# Mutating a minibinder against a DUF1934 family protein

The target is a DUF1934 family protein from Lactobacillales.

Target sequence: MQLSEKEIEIVAHEAVATSFVIERFDVPEQLSSLMFRLDVSDHPIDIALIYDSQYNLRAELTGISSKKRFIISEDEMIASNGTKVGTIPAGEWLMALQIAGKPQDKHWACRYTIEGFRSDDII

Starting binder sequence: SNMNVDDVKETLDSDAAAGVPESKKRELREQVDKVDDAWEAGASKGVMRSLDRKLIDLVVHIFF

Folding the sequences together gives this model.
Amino acid sequence: MQLSEKEIEIVAHEAVATSFVIERFDVPEQLSSLMFRLDVSDHPIDIALIYDSQYNLRAELTGISSKKRFIISEDEMIASNGTKVGTIPAGEWLMALQIAGKPQDKHWACRYTIEGFRSDDII
Amino acid sequence: SNMNVDDVKETLDSDAAAGVPESKKRELREQVDKVDDAWEAGASKGVMRSLDRKLIDLVVHIFF
């Protein structure tokens, strides 16, 4: 089931050390996995961090330069590298996206989709 | 919501931070200073990434 689909903008300023965006999305009960698709234009994401509704870090990914797909899951056979295996608590989750370095472009765009799966959806 | 280091500083000094314990405000201010100092000193991409990761983690746990 689709949980979120957005196009977002990170505005970088040359005089400022760090720019990031924090995105919120709601996760319903009884999901076993989340699939993330990021589509990055022009400037890579240096860090992507995903926090669950209990504020536990569930994913840390670096160097996302174009299209990236990854899965957070309670099943270690399905979970992507850079994610923490564990249950998928319902509630509000956070995705932090950050550009490091001195920007030459003032605007950076990322499109993303987040999909949820139940255990029987994957089998 | 777009944020930068200056936005974090501004939030810390605003009414939005009024309910935050002073020890947590101090911890975040110290991390902001580390990020700014390393940036001004021309720190490597790896050093900046490590500092930025901790900055974001503090922002998440303090304001969210």

All structures and effects on binding here are computed predictions, presumably reasonable estimates but not measurements.

## Round 1

Mutating binder arginine 53 to tyrosine leaves predicted binding about the same, so the starting design remains the template, the best design so far and the basis for new mutations. In helix 3, Arg53 packs against target Leu49 and forms a salt bridge with target Glu60. Tyrosine keeps the Leu49 contact and exchanges Glu60 for target Leu57, so nonpolar packing may offset the lost charge pair.

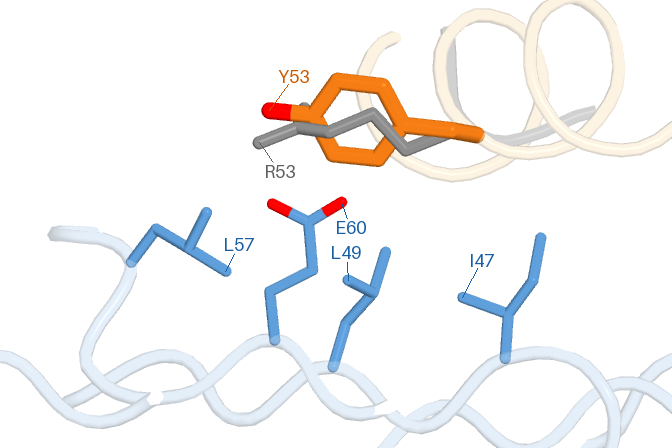
Binder arginine 53 to tyrosine, with the old side chain gray, the new one orange, and target Ile47, Leu49, Leu57 and Glu60 blue. Dashes in these pictures mark polar contacts in a single prediction; the description keeps to bonds found in a majority of the models.

## Round 2

With aspartate 52 mutated to asparagine, the binder is predicted to bind more tightly and becomes the template. Both side chains pack from helix 3 against target Thr18 and Gln98, although only aspartate hydrogen-bonds to them. The gain may come from removing a charge that is costly to shield from water.

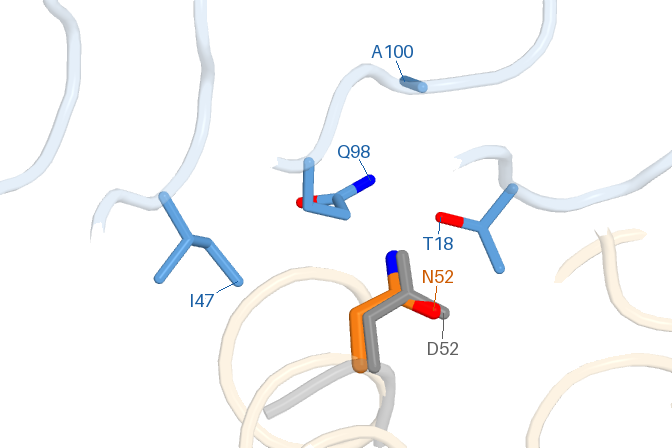
Binder aspartate 52 to asparagine, beside target Thr18, Ile47 and Gln98.

## Round 3

This round changes binder aspartate 36 to serine, aspartate 57 to glutamate and phenylalanine 64 to methionine. The variant is predicted to bind more weakly and is dropped. Position 36 in helix 2 only grazes target Ala17 either way. In helix 3, the longer Glu57 loses the hydrogen bond to target Tyr51, while the C-terminal Met64 keeps target Ile22 and Leu94 but loses Arg24. Either loss could matter.

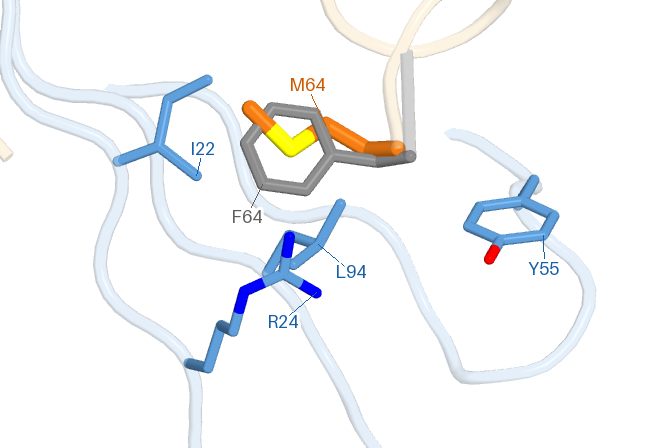
Binder phenylalanine 64 to methionine, with target Ile22, Arg24, Tyr55 and Leu94.

## Round 4

Changing binder valine 5 to proline gives a new template, predicted to bind more tightly. In the previous template, Val5 only brushes target Val16, Ala17 and Thr18, whereas proline rests against Thr18. Proline restricts the backbone and often suits the beginning of a helix, so it may also steady this end of helix 1.

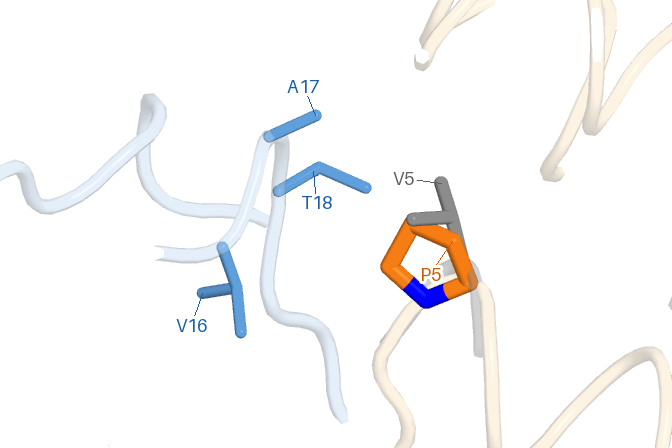
Binder valine 5 to proline, near target Val16, Ala17 and Thr18.

## Round 5

Binder tryptophan 39 goes to leucine, leucine 55 to methionine and phenylalanine 64 to valine. The result is predicted to bind much more weakly, and the template stands. Trp39 in helix 2 covers target Ala15, Val16 and Ala17, but leucine reaches only Ala17. Val64 loses target Ile22 and Arg24. Shrinking two aromatic residues probably outweighs the new packing of Met55 on target Phe20.

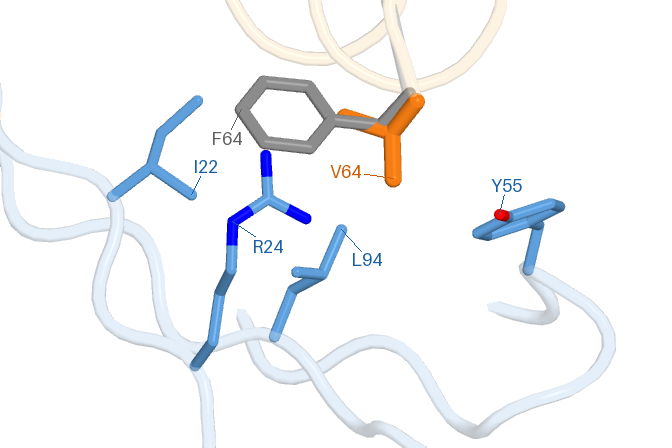
Binder phenylalanine 64 to valine, with target Ile22, Arg24, Tyr55 and Leu94.

## Round 6

Mutation of binder lysine 45 to glutamine makes little difference to predicted binding and is not kept. Both versions of this helix 3 residue barely reach target Asp46, suggesting that the positive charge contributes little.

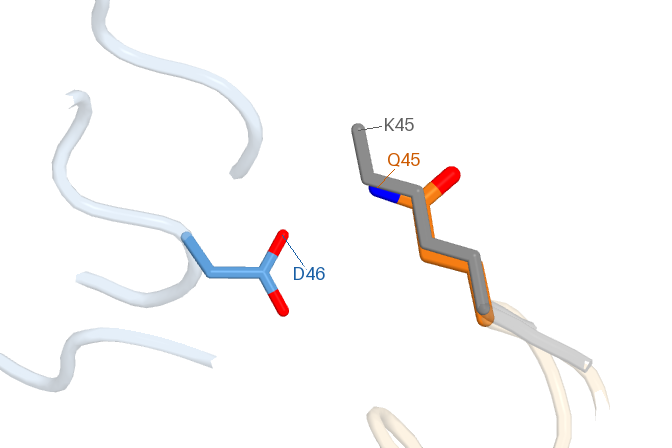
Binder lysine 45 to glutamine, near target Asp46.

## Round 7

A binder combining asparagine 2 to histidine, lysine 45 to glutamine and valine 59 to threonine is predicted to bind about as tightly as the template, which stays. In the N-terminal loop, His2 retains packing on target Ile10 and Val21 and adds a hydrogen bond to target Ser19. Gln45 remains peripheral, and Thr59 in helix 3, shaped much like valine, still lies against target Phe20.

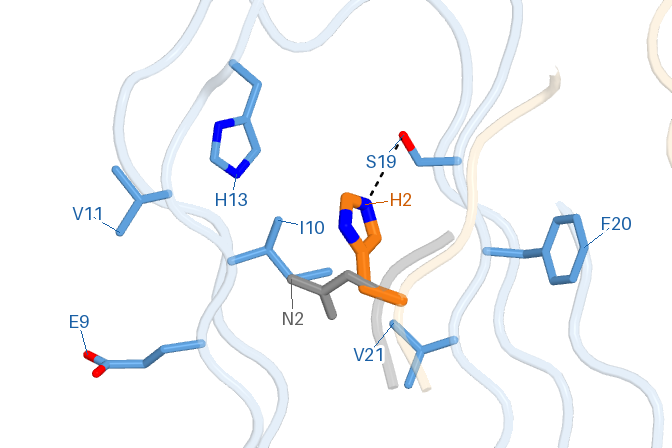
Binder asparagine 2 to histidine, among target residues including Ile10, Ser19 and Val21.

## Round 8

When proline 5 is mutated to asparagine, the binder is predicted to bind more weakly, so proline stays. Asparagine gives up packing on target Thr18 to contact target Ala17 and hydrogen-bond to its backbone. As with valine, the comparison suggests that proline's rigidity and fit against Thr18 are what count.

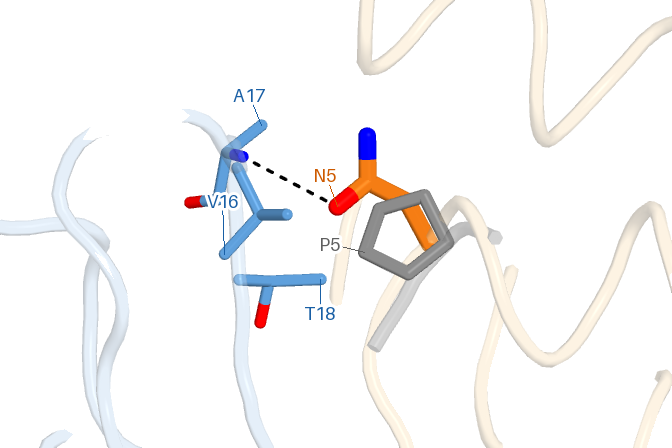
Binder proline 5 to asparagine, near target Val16, Ala17 and Thr18.

## Round 9

Here binder serine 1 changes to phenylalanine, lysine 45 to proline and phenylalanine 64 to methionine. Predicted to bind much more weakly, the variant is set aside. Phe1 gains a backbone hydrogen bond with target Ile22, but Met64 again loses target Arg24. Pro45 has no stable target contact and might disturb helix 3, though the separate effects cannot be resolved.

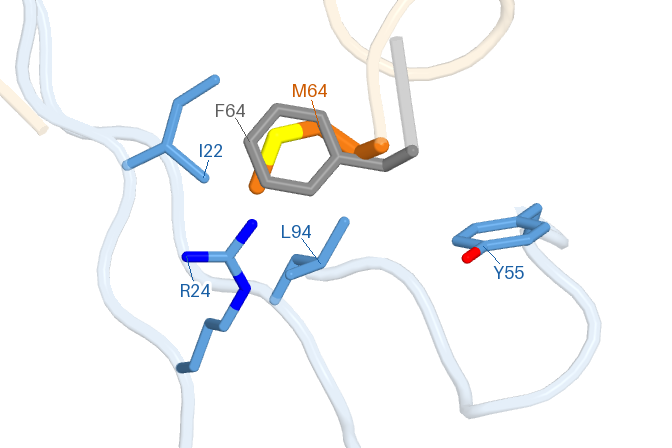
Binder phenylalanine 64 to methionine, beside target Ile22, Arg24, Tyr55 and Leu94.

## Round 10

Mutating asparagine 2 to glutamine, isoleucine 56 to aspartate and phenylalanine 64 to leucine yields a binder predicted to bind far more weakly, and it is discarded. It cannot be placed reliably on the target, so its contacts are unknown. In the template, Ile56 of helix 3 sits against target Phe20, Leu49 and Gln98. A charge in that largely hydrophobic patch is a plausible cause.

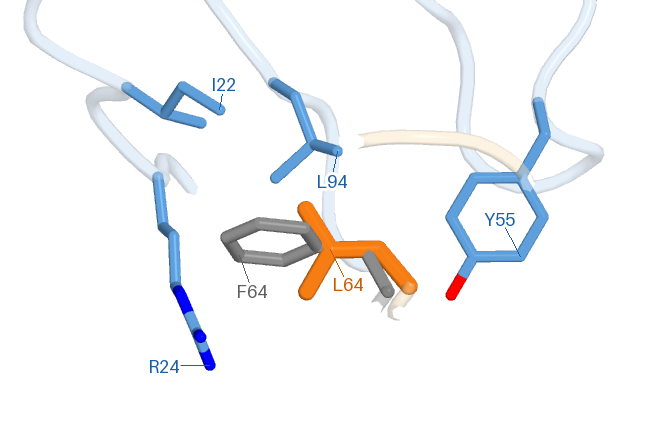
Binder phenylalanine 64 to leucine, with the variant superimposed on the earlier design's pose beside target Ile22, Arg24, Tyr55 and Leu94.

## Round 11

With the single mutation of valine 8 to tyrosine, the binder is predicted to bind much more weakly, and valine is retained. Either residue packs from helix 1 against target Phe20, but with tyrosine present, binder Met3 loses its own packing there. The larger ring probably crowds a closely fitted cluster.

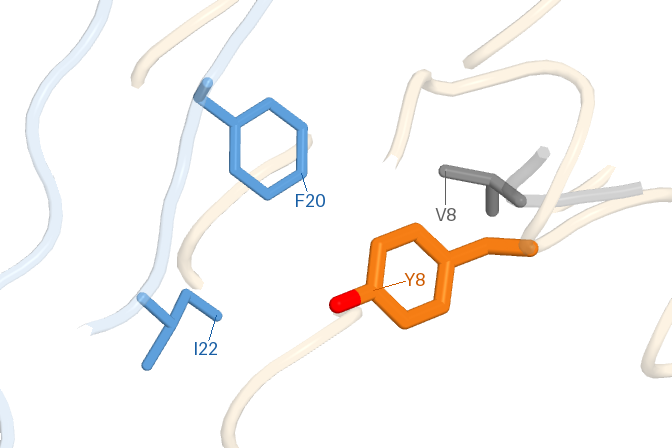
Binder valine 8 to tyrosine, with target Phe20 and Ile22.

## Round 12

Binder asparagine 2 to histidine, aspartate 13 to alanine and valine 59 to threonine together leave predicted binding essentially unchanged, and none is adopted. His2 again hydrogen-bonds to target Ser19, and Thr59 preserves the contact with target Phe20. Position 13 in helix 1 has no lasting contact with the target as either residue.

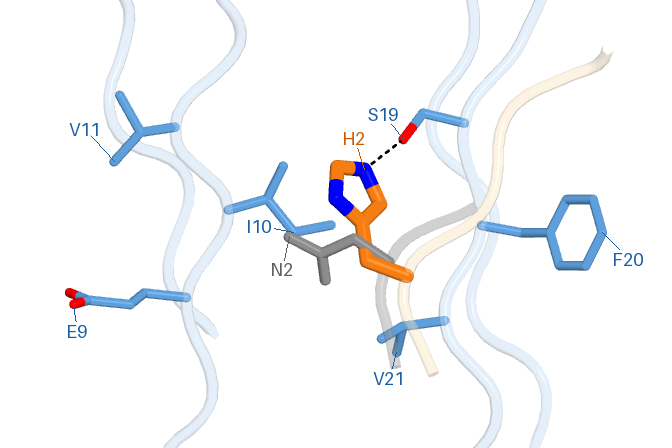
Binder asparagine 2 to histidine, with target residues including Ile10 and Ser19.

## Round 13

The binder mutations are asparagine 2 to tryptophan, valine 35 to tyrosine and phenylalanine 64 to valine. This design is predicted to bind far more weakly and is rejected. No dependable bound arrangement emerges, so contacts cannot explain the result. Val35 in helix 2 normally just skims target Ala17 and Thr18. Added bulk there or at binder position 2 could interfere, as could losing the terminal ring.

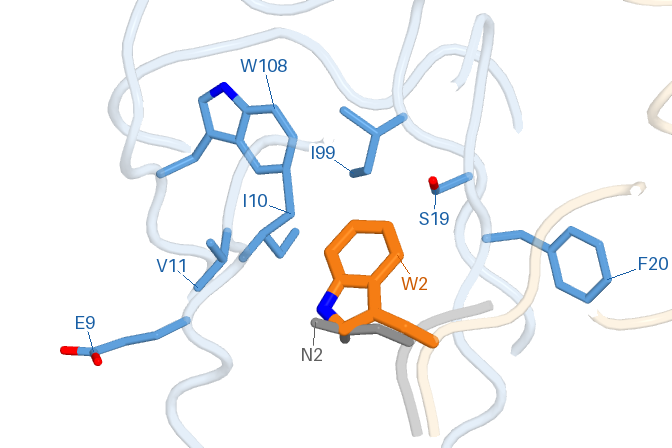
Binder asparagine 2 to tryptophan, with target residues including Ile10, Ser19, Ile99 and Trp108.

## Round 14

After mutation of aspartate 36 to asparagine, asparagine 52 to valine and aspartate 57 to asparagine, the binder is predicted to bind about as tightly as before. The template is unchanged. Asn36 stays marginal, and Asn57 preserves the hydrogen bond to target Tyr51. Val52 keeps target Thr18 and Gln98 and adds Ile47, consistent with this position favoring a neutral residue without needing hydrogen bonds.

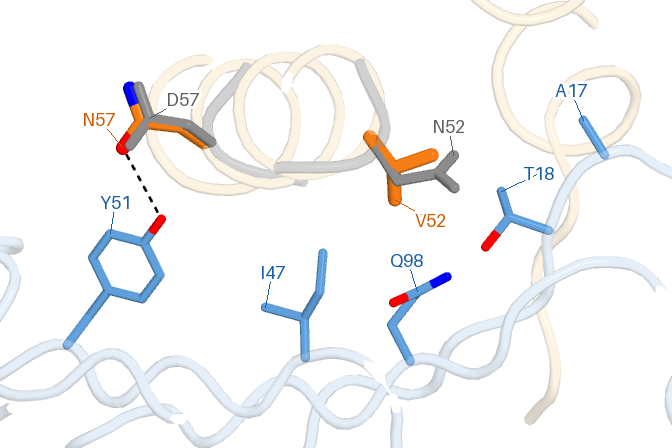
Binder asparagine 52 to valine and aspartate 57 to asparagine, with target Thr18, Ile47, Tyr51 and Gln98.

## Round 15

On its own, binder asparagine 2 to histidine has no clear effect on predicted binding and is not carried forward. Histidine keeps the packing on target Ile10 and Val21 and adds the hydrogen bond to target Ser19. That bond may merely replace one with water.

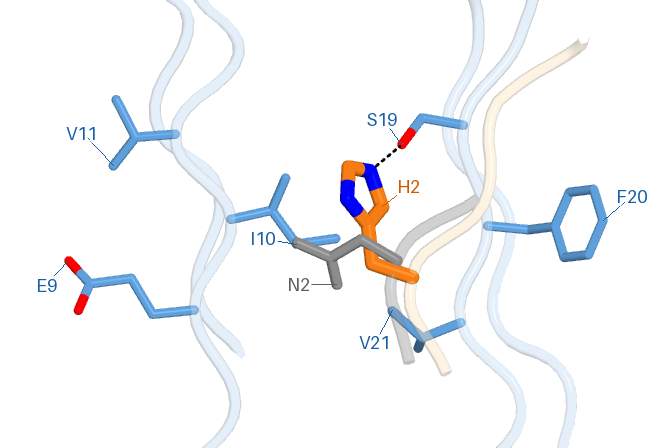
Binder asparagine 2 to histidine, near target Ile10, Ser19 and Val21.

## Round 16

Changing binder phenylalanine 64 to tyrosine gives similar predicted binding, so the template keeps phenylalanine. Both rings pack on target Ile22, Arg24 and Leu94, and the backbone hydrogen bond to target Tyr55 persists. The site appears to accept either aromatic side chain.

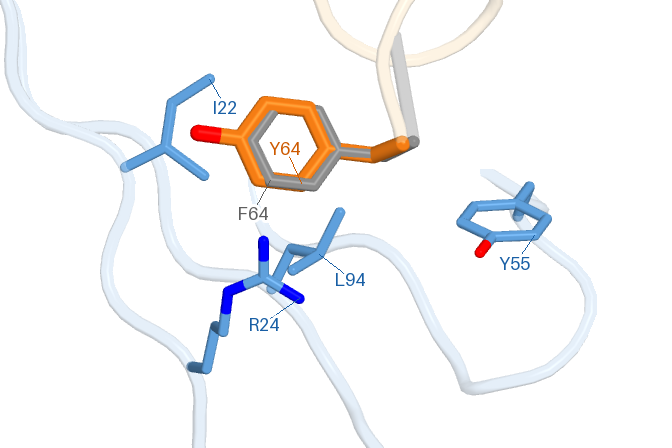
Binder phenylalanine 64 to tyrosine, with target Ile22, Arg24, Tyr55 and Leu94.

## Round 17

Binder leucine 55 changes to glutamine, valine 60 to isoleucine and phenylalanine 64 to leucine. The combination is predicted to bind much more weakly and is dropped. In helix 3, Gln55 brings a polar group near target Phe20, while Ile60 keeps valine's contacts with target Tyr51 and Leu94. Leu64 loses target Arg24, and binder Pro5 shifts from target Thr18 to Val16. The effect may therefore extend across the interface.

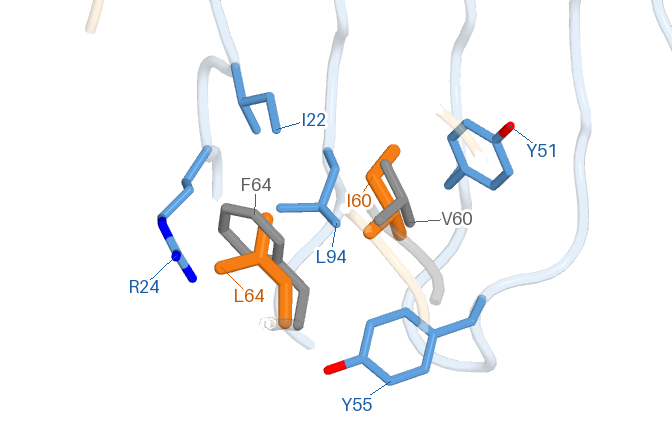
Binder phenylalanine 64 to leucine and valine 60 to isoleucine, with target Ile22, Arg24, Tyr51, Tyr55 and Leu94.

## Round 18

Mutating asparagine 2 to glycine, aspartate 36 to asparagine and phenylalanine 63 to leucine produces a binder predicted to bind more tightly, and all three are kept. Gly2 gives up packing on target Ile10 and Val21, Asn36 hardly reaches target Ala17, and position 63 in helix 3 makes no consistent contact before or after. Binder Arg53 gains packing on target Glu60, but the contacts do not clearly explain the improvement or single out one mutation.

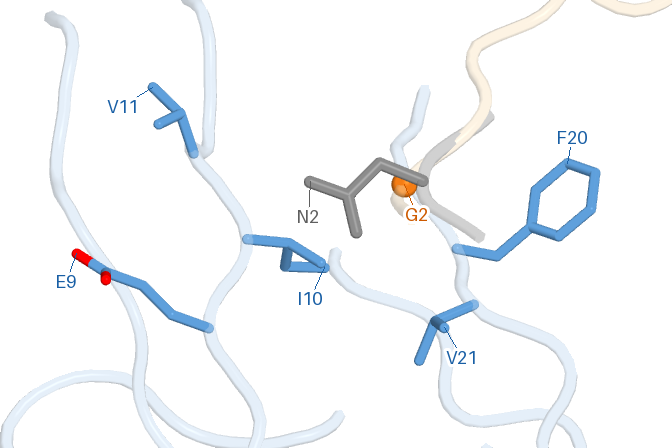
Binder asparagine 2 to glycine, near target Ile10, Phe20 and Val21.

## What the target wants from a binder

The best design is that of round 18, which is predicted to bind much more tightly than the start. It carries Gly2, Pro5, Asn36, Asn52 and Leu63.

Final binder sequence: SGMNPDDVKETLDSDAAAGVPESKKRELREQVDKVNDAWEAGASKGVMRSLNRKLIDLVVHILF

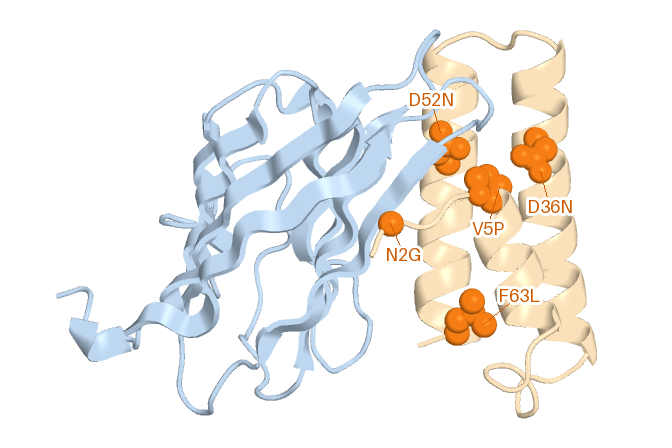
The final complex, with the target pale blue, the binder pale orange and side chains that differ from the start as orange spheres.

The predictions favor a hydrophobic core against the target's strands. Binder Met3, Val8, Ile56 and Val59 surround target Phe20, with Met3 also pairing backbone to backbone, and binder Val60 covers target Tyr51 and Leu94. Around this core, binder Arg49 and Arg53 form salt bridges with target Asp46 and Glu60, although tyrosine can replace Arg53. Binder Asp57 and His61 engage target Tyr51.

Single mutations favor proline at binder position 5, a neutral residue at 52 and compact valine over tyrosine at 8. Combined mutations suggest, less firmly, keeping Trp39, a hydrophobic residue at 56 and an aromatic ring at 64 that reaches target Arg24. The predictions argue against adding bulk or charge beside target Phe20, shrinking the binder's aromatic contacts, or counting on an extra hydrogen bond alone to tighten binding.